# Reading an antibody interface with Ycf3, step by step

The target is photosystem I assembly protein Ycf3 from Microcystis aeruginosa: MAYLNRGVLYYHQQQEPDLALSDYNQAININPREAQAYANRGVLYYYRQEREKAIRDLRQAAELFRQQGDAFYEEIMKVLRELGAV

The starting binder is an antibody Fv: VH: QVQLVQSGAEVKKPGASVKVSCKASGYTFTDYSMNWVRQATGQGLEWMGGMNLKSGNTGYAQKFQGRVTMTTNTAISTAYMELSSLRSEDTAVYYCVRLNYYSDSDDSDGWFDPWGQGTLVTVSS VL: QSVLTQPPSASGTPGQRVTISCSGSSSYFRLFGVSWYQQLPGTAPKLLIYSNNKRPSGVPDRFSGSKSGTSASLAIGGLQSEDEADYYCAAPSLKDGAGAVFGGGTRLTVL

This is the structural model for those sequences.
């Protein structure tokens, strides 16, 4: 959680996307089941023109949200469908 | 102080190419994607493509695939958009725009700020 | 293809509150934020709202944004003559890579 929150802070307030990416990577390393960290990294990859990495992360986020009973699963699946990834 | 300054207006004949430049200042050029948006007279805004300035990855709108090329000269913090095989319907103001992006626990977002002043490209015979 | 639908026009008198809608696919509005742009005649668009409801520095607080379901709204309170402009919403266009789609624009007239 601390690395996820720091990643959001660096990206948002300091506009340091590489540091945000590093913090998302650390959040995932500490907790590989943190669905929101994959979703955040997926969106960052999407805006960086890294479509395949974005899809990979969004798929992982969707699966974790599904396993956790989180309704956000359904919204991510809609995005994946629009990307042609389901 | 963040600023995007574009090259001047151009008049072209059908079939020609145009290359519009966009010089950035006031920020670290390669930390952001550079994107291009056009607006035909009396029409809405149309996204053309974007480029990750560190990796060189590009994404082009399907409509322009094969006619548009986006390049940079990072030594002078300048992005370029070249549109080939021009037609009269390509008459528009062309904007370069910096893509900002972030995500937090509730939101993920990208937005365009700043915009260049625009470059009018007129295609007429 | 994703389409963002805005009313083509809106109007109000000075001091009124005006709302401009933007509707589209619900999947984009949950994961991605909506941004709003103001375009004064003869000028480049200017960022007005990002991340659904956030204002950049220099934008007056009488401009506000919100999002609910498949719809986003821009509200302009205390309408002034200088608010007469075109207003665009924007969201990702996922079919074209990391692209964007703009709404068709709303011409706001201050009566």
């Amino acid at each position: 959680m601390a690395y996820l929150n720091r990643g959001v802070l660096y990206y948002h307030q300091q506009q340091e996307p590489d540091l945000a990416l590093s913090d998302y990577n650390q959040a995932i390393n500490i907790n590989p089941r943190e669905a929101q960290a994959y979703a955040n990294r997926g969106v960052l990859y999407y805006y960086r023109q890294e479509r395949e990495k974005a899809i990979r992360d969004l798929r992982q986020a969707a699966e974790l949200f599904r396993q956790q009973g989180d309704a956000f699963y359904e919204e991510i699946m809609k995005v994946l469908r629009e990307l042609g990834a389901v | 102080q963040v600023q995007l300054v574009q090259s001047g207006a151009e008049v072209k004949k059908p079939g020609a190419s145009v290359k519009v430049s966009c010089k950035a200042s006031g920020y670290t050029f390669t930390d952001y994607s550079m994107n291009w948006v056009r607006q035909a007279t009396g029409q809405g805004l149309e996204w053309m493509g974007g480029m990750n300035l560190k990796s060189g990855n590009t994404g082009y709108a399907q409509k322009f695939q094969g006619r548009v090329t986006m390049t940079t000269n990072t030594a002078i913090s300048t992005a370029y958009m070249e549109l080939s095989s021009l037609r009269s319907e390509d008459t528009a103001v062309y904007y370069c725009v910096r893509l900002n992006y972030y995500s937090d626990s509730d939101d993920s977002d990208g937005w365009f700020d700043p915009w260049g002043q625009g470059t009018l490209v007129t295609v007429s015979s | 293809q994703s389409v963002l639908t805005q009313p083509p026009s809106a109007s109000g008198t000075p001091g009124q509150r005006v709302t401009i809608s933007c509707s589209g696919s619900s999947s984009y509005f949950r994961l991605f934020g909506v941004s709003w742009y103001q375009q004064l005649p003869g000028t480049a668009p200017k960022l007005l709202i990002y991340s659904n409801n956030k204002r950049p520095s220099g934008v007056p607080d009488r401009f506000s944004g919100s999002k609910s379901g498949t719809s986003a709204s821009l509200a302009i309170g205390g309408l002034q003559s200088e608010d007469e402009a075109d207003y665009y919403c924007a969201a990702p266009s996922l079919k074209d890579g990391a692209g964007a789609v703009f709404g068709g624009g709303t011409r706001l007239t201050v009566l």

The site is largely helical. At the start, the light chain covers a hydrophobic patch formed by target residues V43, Y46, Y47, F72 and V79, while the heavy chain reaches P17, D18, Y24, L44 and the stretch from Y47 to Q49.

Binder residues carry H: for the heavy chain or L: for the light chain, and target residues have no prefix. Numbering runs sequentially along each chain and follows no antibody scheme. Each step is compared with the parent, the best design so far. All structures and binding outcomes here come from computation rather than experiment.

## Step 1

Q: Identify the impact of H:S108->T and H:D109->P on binding strength.

A: Predicted binding strength decreases, and the parent stays. In the parent's CDR-H3, H:S108 rests against V43, and H:D109 grazes V43 and Y47. The variant cannot be placed reliably. Proline may restrict the loop's backbone, but neither substitution is isolated here.

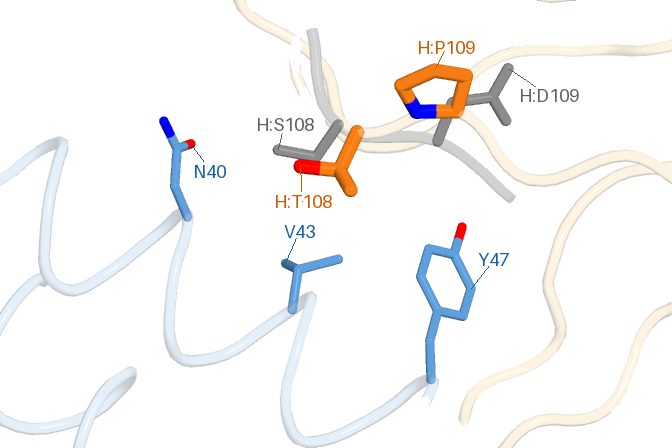
H:S108->T and H:D109->P beside N40, V43 and Y47, with old side chains gray, new ones orange and target residues blue. The close-ups each come from a single predicted structure, whose polar contacts are dashed; the text counts only contacts that most of the models share.

## Step 2

Q: What is the binding outcome of H:Y101->I and L:G99->L?

A: A predicted improvement, and both are carried forward. In CDR-H3, isoleucine keeps the tyrosine's contacts with L44 and Y47 but gives up P17 and R48. In CDR-L3, a glycine that only brushes Y46 becomes a leucine lying against Y46, Y47 and Q49. Elsewhere, L:R30 gains a salt bridge to E75, and H:D31 moves clear of the acidic E16 and D18. Leucine plausibly fills empty space, though the credit belongs to the pair.

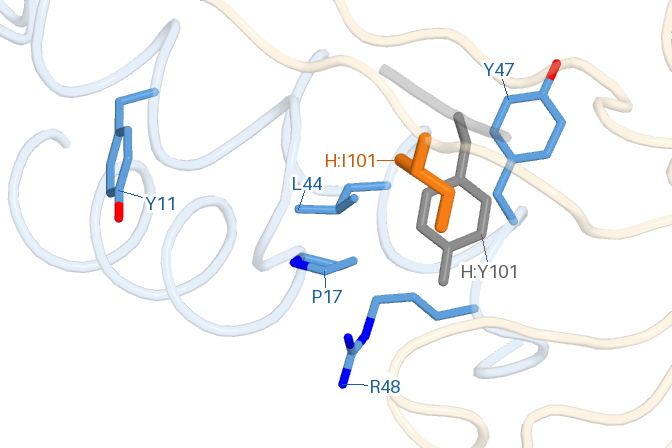
H:Y101->I with target P17, L44, Y47 and R48.

## Step 3

Q: Does H:S33->F reduce how well the binder holds the target?

A: No, the predicted hold is about the same, so serine stays. This CDR-H1 residue has no steady contact in the parent. Phenylalanine reaches P17 and R48, while the H:G50 backbone loses its hydrogen bond to Q49. Gain and loss may cancel.

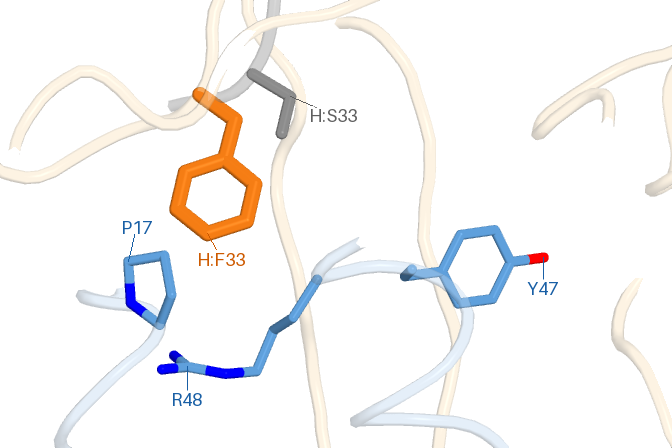
H:S33->F with target P17, Y47 and R48.

## Step 4

Q: Say what H:D104->N, H:D106->T and L:F32->E do to affinity.

A: They sharply lower predicted affinity and are dropped. In the parent, the H:D104 backbone bonds to Y24, H:D106 skims Q36 and N40, and L:F32 in CDR-L1 nestles against V43, Y46 and Y47. The variant has no dependable modelled position. Burying a carboxylate in that hydrophobic patch is a likely cost, although the CDR-H3 substitutions may contribute.

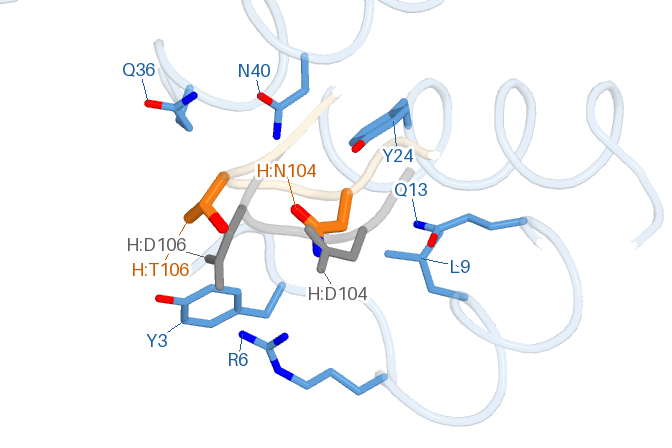
H:D104->N and H:D106->T, laid onto the parent's pose, with target Y24, Q36 and N40.

## Step 5

Q: Identify the impact of H:S33->T on binding strength.

A: Predicted binding strength increases greatly, and threonine is kept. Where serine has no steady partner, threonine lightly touches Y47, R48 and Q49. H:D31 gains a backbone hydrogen bond to R48 but again nears E16 and D18, and some contacts disappear, including that of H:I101 with Y47. The contacts do not explain so large a gain. Perhaps a small branched side chain settles CDR-H1 in a way that serine and phenylalanine do not.

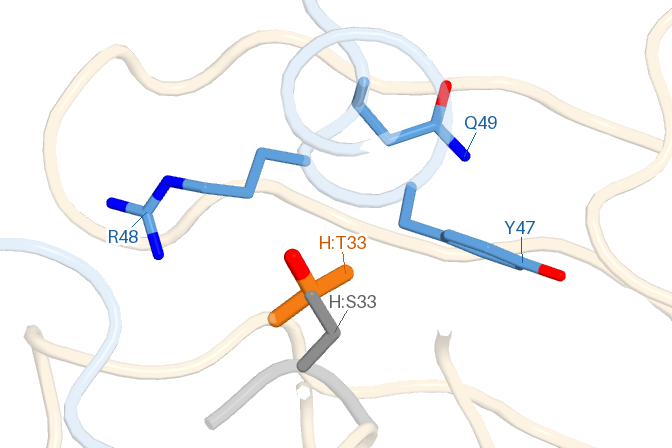
H:S33->T with target Y47, R48 and Q49.

## Step 6

Q: What is the binding outcome of H:D104->S, H:S105->E and H:W111->Y?

A: An improvement is predicted, and all three CDR-H3 substitutions join the parent. H:S104 trades the aspartate's contact with Y11 for V8, keeps the backbone bond to Y24 and adds another to N40. H:E105 replaces a loosely touching serine, leans on L4 and bonds to N40 through its backbone. H:Y111 loses the tryptophan's faint contact with Q15. The backbone bonds suggest a better seated loop, with no single substitution shown to be responsible.

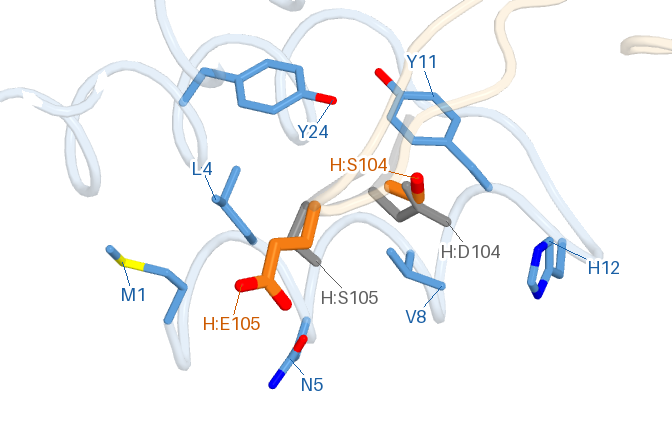
H:D104->S and H:S105->E with target L4, V8, Y11 and Y24.

## Step 7

Q: Do H:D31->S, H:S108->T and H:D109->H loosen the binder's hold?

A: No, the modelled hold is essentially unaffected, and the parent stays. H:S31 hydrogen-bonds to D18, removing a like-charge pairing, but loses the backbone bond to R48. H:T108 adds a bond to Y24 and contact with V43 and L44, while H:H109 loses the aspartate's bond to Y47. These changes may offset each other.

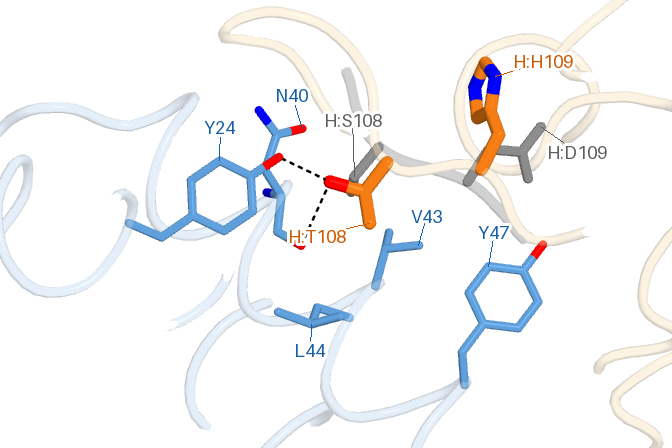
H:S108->T and H:D109->H with target Y24, N40, V43, L44 and Y47.

## Step 8

Q: Say what H:G59->L and L:P92->Y do to affinity.

A: They greatly lower computed affinity, and neither is kept. In the parent, H:G59 in CDR-H2 makes a backbone bond to Q49, and L:P92 in CDR-L3 just reaches Y46 and Y47. No trustworthy arrangement emerges for the variant. Both substitutions add bulk, so crowding at either position is possible.

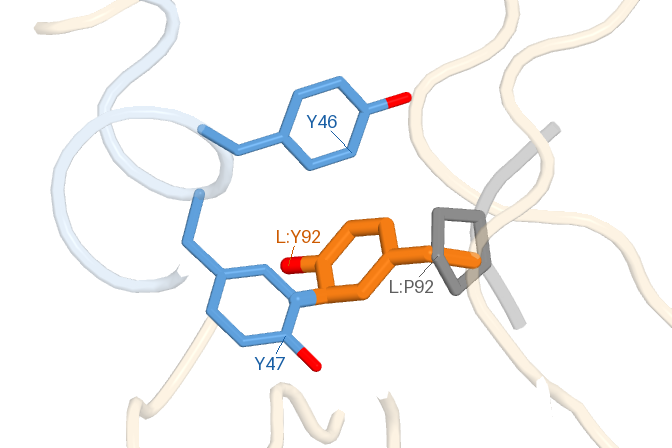
L:P92->Y with target Y46 and Y47.

## Step 9

Q: Identify the impact of H:D31->L, H:T33->I and H:S103->I on binding strength.

A: Predicted binding strength falls steeply, so the parent stays. H:L31 replaces charge repulsion with contact on E16 and P17, H:I33 still meets R48, and H:I103 extends from Y24 to N40 and L44. However, H:Y32 and H:I101 lose P17, and H:N57 no longer lies against Q49. The larger side chains may displace their neighbours.

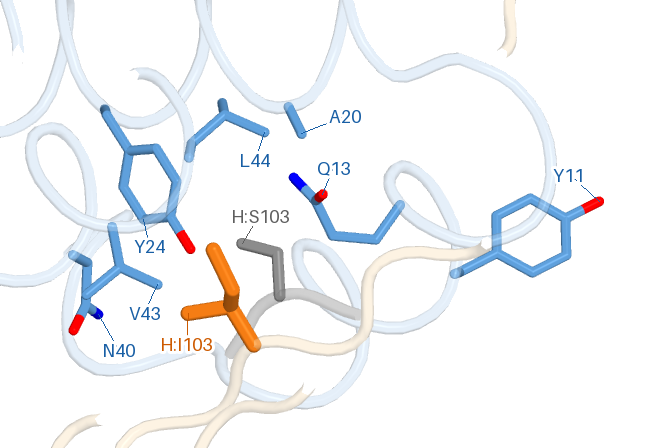
H:S103->I with target Y24, N40 and L44.

## Step 10

Q: What is the binding outcome of L:R30->Y and L:K95->E?

A: No meaningful shift is predicted, and neither is adopted. In CDR-L1, tyrosine keeps the arginine's contact with E75 but loses F72. In CDR-L3, lysine and glutamate alike only skim E82, which may be why reversing the charge seems tolerated. Nearby, L:S27 gains a hydrogen bond to E82.

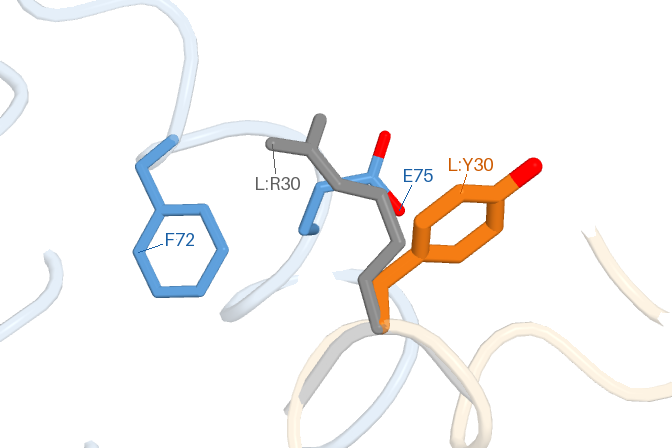
L:R30->Y with target F72 and E75.

## Step 11

Q: Does L:P92->L reduce how well the binder holds the target?

A: Yes, the predicted hold is reduced, and proline stays. Leucine presses against Y46 and Y47, which proline only grazes. Although H:S108 and H:G110 gain contacts, L:F32 loses Y46, and the hydrogen bonds from H:D106 to Q36 and H:D109 to Y47 disappear. Proline's compact, rigid ring may help organise the surrounding loops, which would also fit step 8.

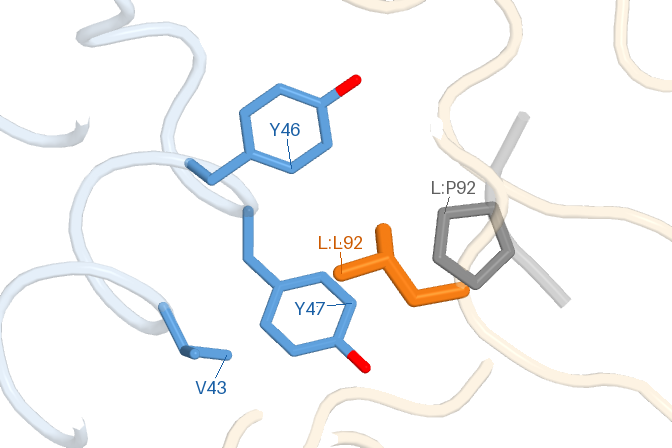
L:P92->L with target V43, Y46 and Y47.

## Step 12

Q: Say what H:D107->S, L:S27->G and L:L94->F do to affinity.

A: They leave expected affinity about unchanged and are not kept. H:S107 preserves the backbone bond to Y24, and L:G27 remains peripheral, like the serine. L:F94 holds the leucine's contacts with Y46, V79 and L83 but not E82. This hydrophobic patch appears to accept either nonpolar side chain.

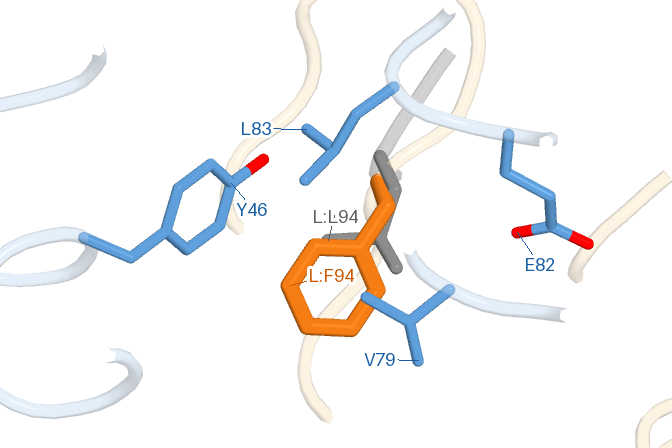
L:L94->F with target Y46, V79, E82 and L83.

## Step 13

Q: Identify the impact of H:S108->T alone on binding strength.

A: Predicted binding strength is essentially unaffected, so serine stays. Threonine keeps the hydrogen bond to the N40 backbone, adds another to Y24 and reaches V43 and L44, without evident benefit. This points toward H:D109->P as the trouble in step 1, although that step has a different parent.

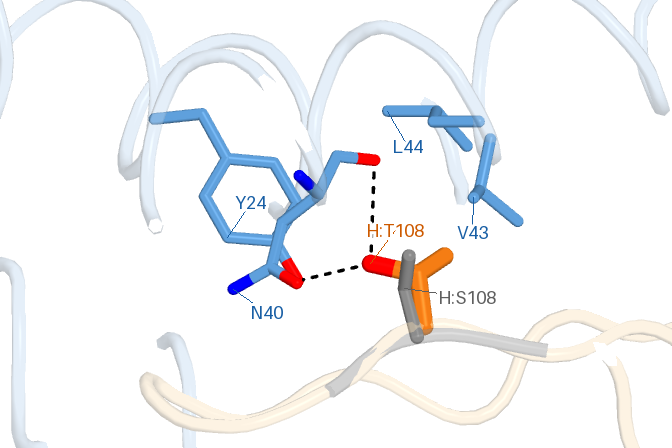
H:S108->T with target Y24, N40, V43 and L44.

## Step 14

Q: What is the binding outcome of H:I101->F?

A: No meaningful shift in predicted binding, and isoleucine remains. Both side chains meet P17 and L44, and the ring exchanges Q15 for Y47 and R48. Either hydrophobic shape seems adequate for this surface.

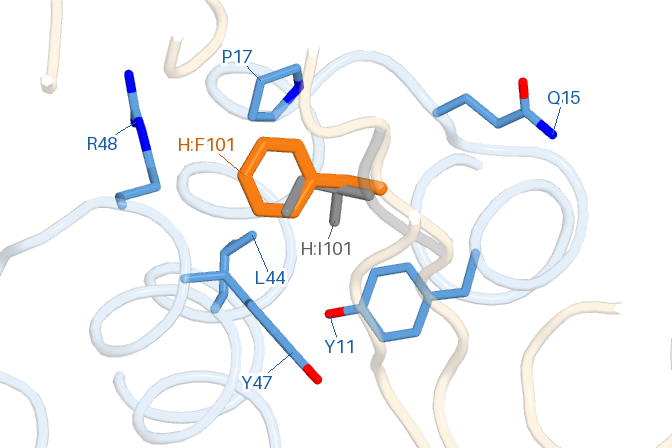
H:I101->F with target Q15, P17, L44, Y47 and R48.

## Step 15

Q: Do H:Y32->S and H:S108->Y loosen the binder's hold?

A: Yes, the modelled hold is much weaker, and both are discarded. In CDR-H1, serine loses the tyrosine's contact with P17. H:Y108 bonds to Q36 and N40 and touches V43, but H:S104 and H:E105 lose their backbone bonds to the target. The bulky ring may lift CDR-H3, though the loss at P17 could matter too.

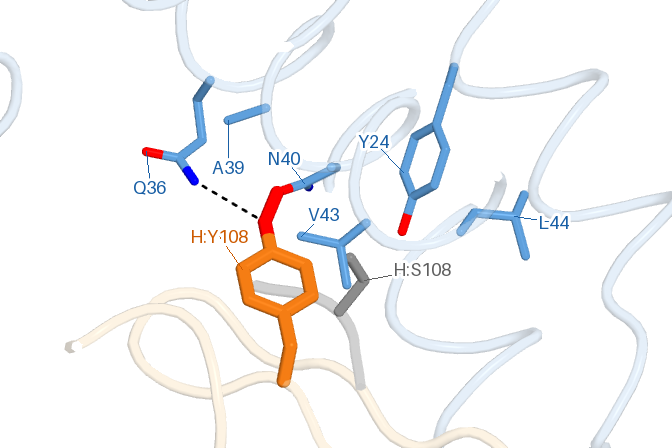
H:S108->Y with target Y24, Q36, N40 and V43.

## Step 16

Q: Say what H:L99->E, H:G110->W and L:K95->Y do to affinity.

A: They lower predicted affinity severely, and the parent stays. In its CDR-H3, H:L99 lies against Y47 and H:G110 brushes the same ring, while L:K95 skims E82. The variant's placement is too uncertain to assign contacts. Charge replacing a hydrophobic contact, or tryptophan crowding a glycine's space, could each be responsible.

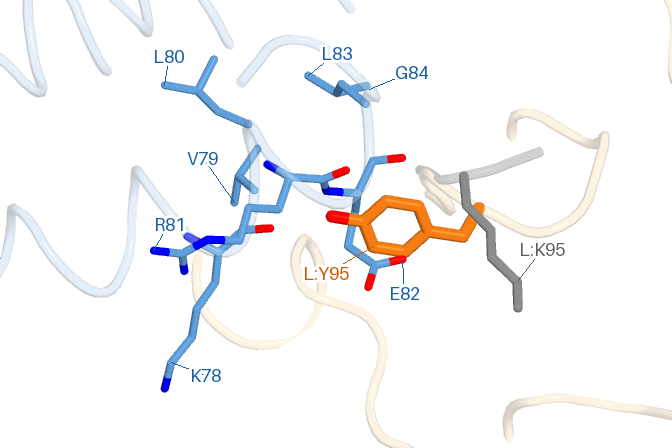
L:K95->Y, laid onto the parent's pose, with target K78, R81 and E82.

## Step 17

Q: Identify the impact of H:D31->E, H:S108->V and L:L99->W on binding strength.

A: Computed binding strength decreases, and none is kept. H:E31 gains contacts from E16 to D18 but remains an acid among acids. H:V108 touches more surface yet lacks the hydroxyl that bonds to N40. L:W99 bonds to Q49 but gives up Y47, as does H:D109. Lost polar bonds and poorer coverage of Y47 may outweigh the additions.

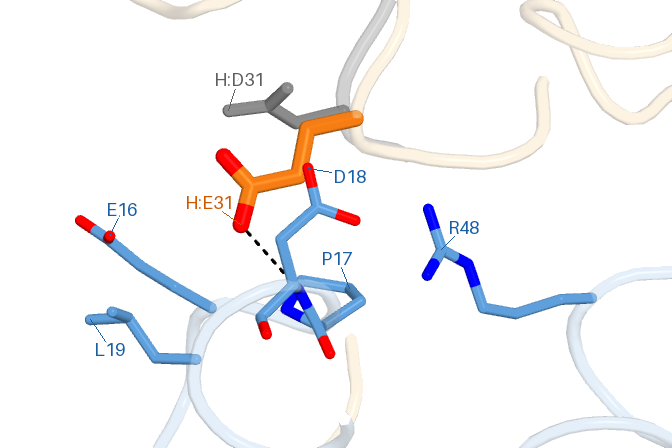
H:D31->E with target E16, P17, D18 and R48.

## Step 18

Q: Does L:G97->A reduce how well the binder holds the target?

A: No, the predicted hold is about the same, and glycine stays. Either residue makes only glancing contact with Y46 and R51 from CDR-L3, so the added methyl group seems to have little to do.

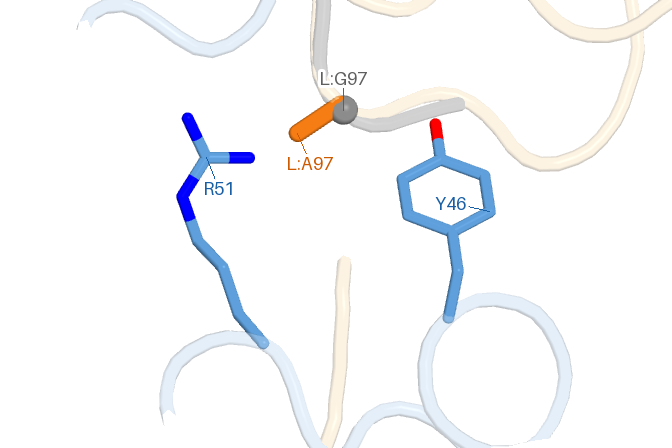
L:G97->A with target Y46 and R51.

## The best design

The design from step 6 is the best overall, with far better predicted binding than the start. It carries H:S33->T, H:Y101->I, H:D104->S, H:S105->E, H:W111->Y and L:G99->L, and its interface is modelled with confidence.

Its sequence is: VH: QVQLVQSGAEVKKPGASVKVSCKASGYTFTDYTMNWVRQATGQGLEWMGGMNLKSGNTGYAQKFQGRVTMTTNTAISTAYMELSSLRSEDTAVYYCVRLNIYSSEDDSDGYFDPWGQGTLVTVSS VL: QSVLTQPPSASGTPGQRVTISCSGSSSYFRLFGVSWYQQLPGTAPKLLIYSNNKRPSGVPDRFSGSKSGTSASLAIGGLQSEDEADYYCAAPSLKDGALAVFGGGTRLTVL

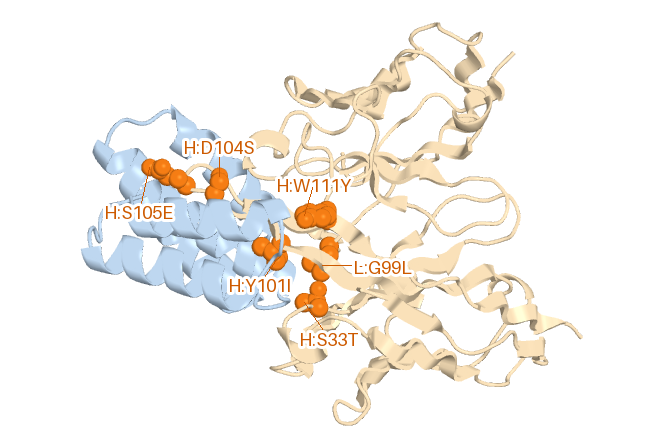
The whole final complex, with the target pale blue, the binder pale orange and side chains that differ from the start as orange spheres.

## What this target wants from a binder

The predictions favor hydrophobic cover over the target's V43, Y46, Y47, F72 and V79, supplied by L:L31, L:F32, L:L94, L:L99 and H:L99. H:I101 extends that cover to P17 and L44, and phenylalanine serves about as well there.

Around Y24, Q36 and N40, they favor a CDR-H3 that hydrogen-bonds through its backbone from H:S104 to H:D107, followed by a small hydroxyl side chain, H:S108 or H:T108. Beside R48 they favor H:T33, the only substitution that brings a large predicted gain by itself. CDR-H2 supplies polar partners, with H:K54 pairing with D18, and H:N52, H:S55, H:N57 and H:G59 bonding along R48 to E50.

The predictions argue against replacing L:P92 with something larger. With less certainty, because these substitutions come in groups, they also disfavor acids in place of L:F32 or H:L99, proline in place of H:D109, and bulk in place of H:G59, H:S103, H:S108 or H:G110. Extra contact alone often brings no predicted benefit, so judge a new side chain also by what its neighbours lose.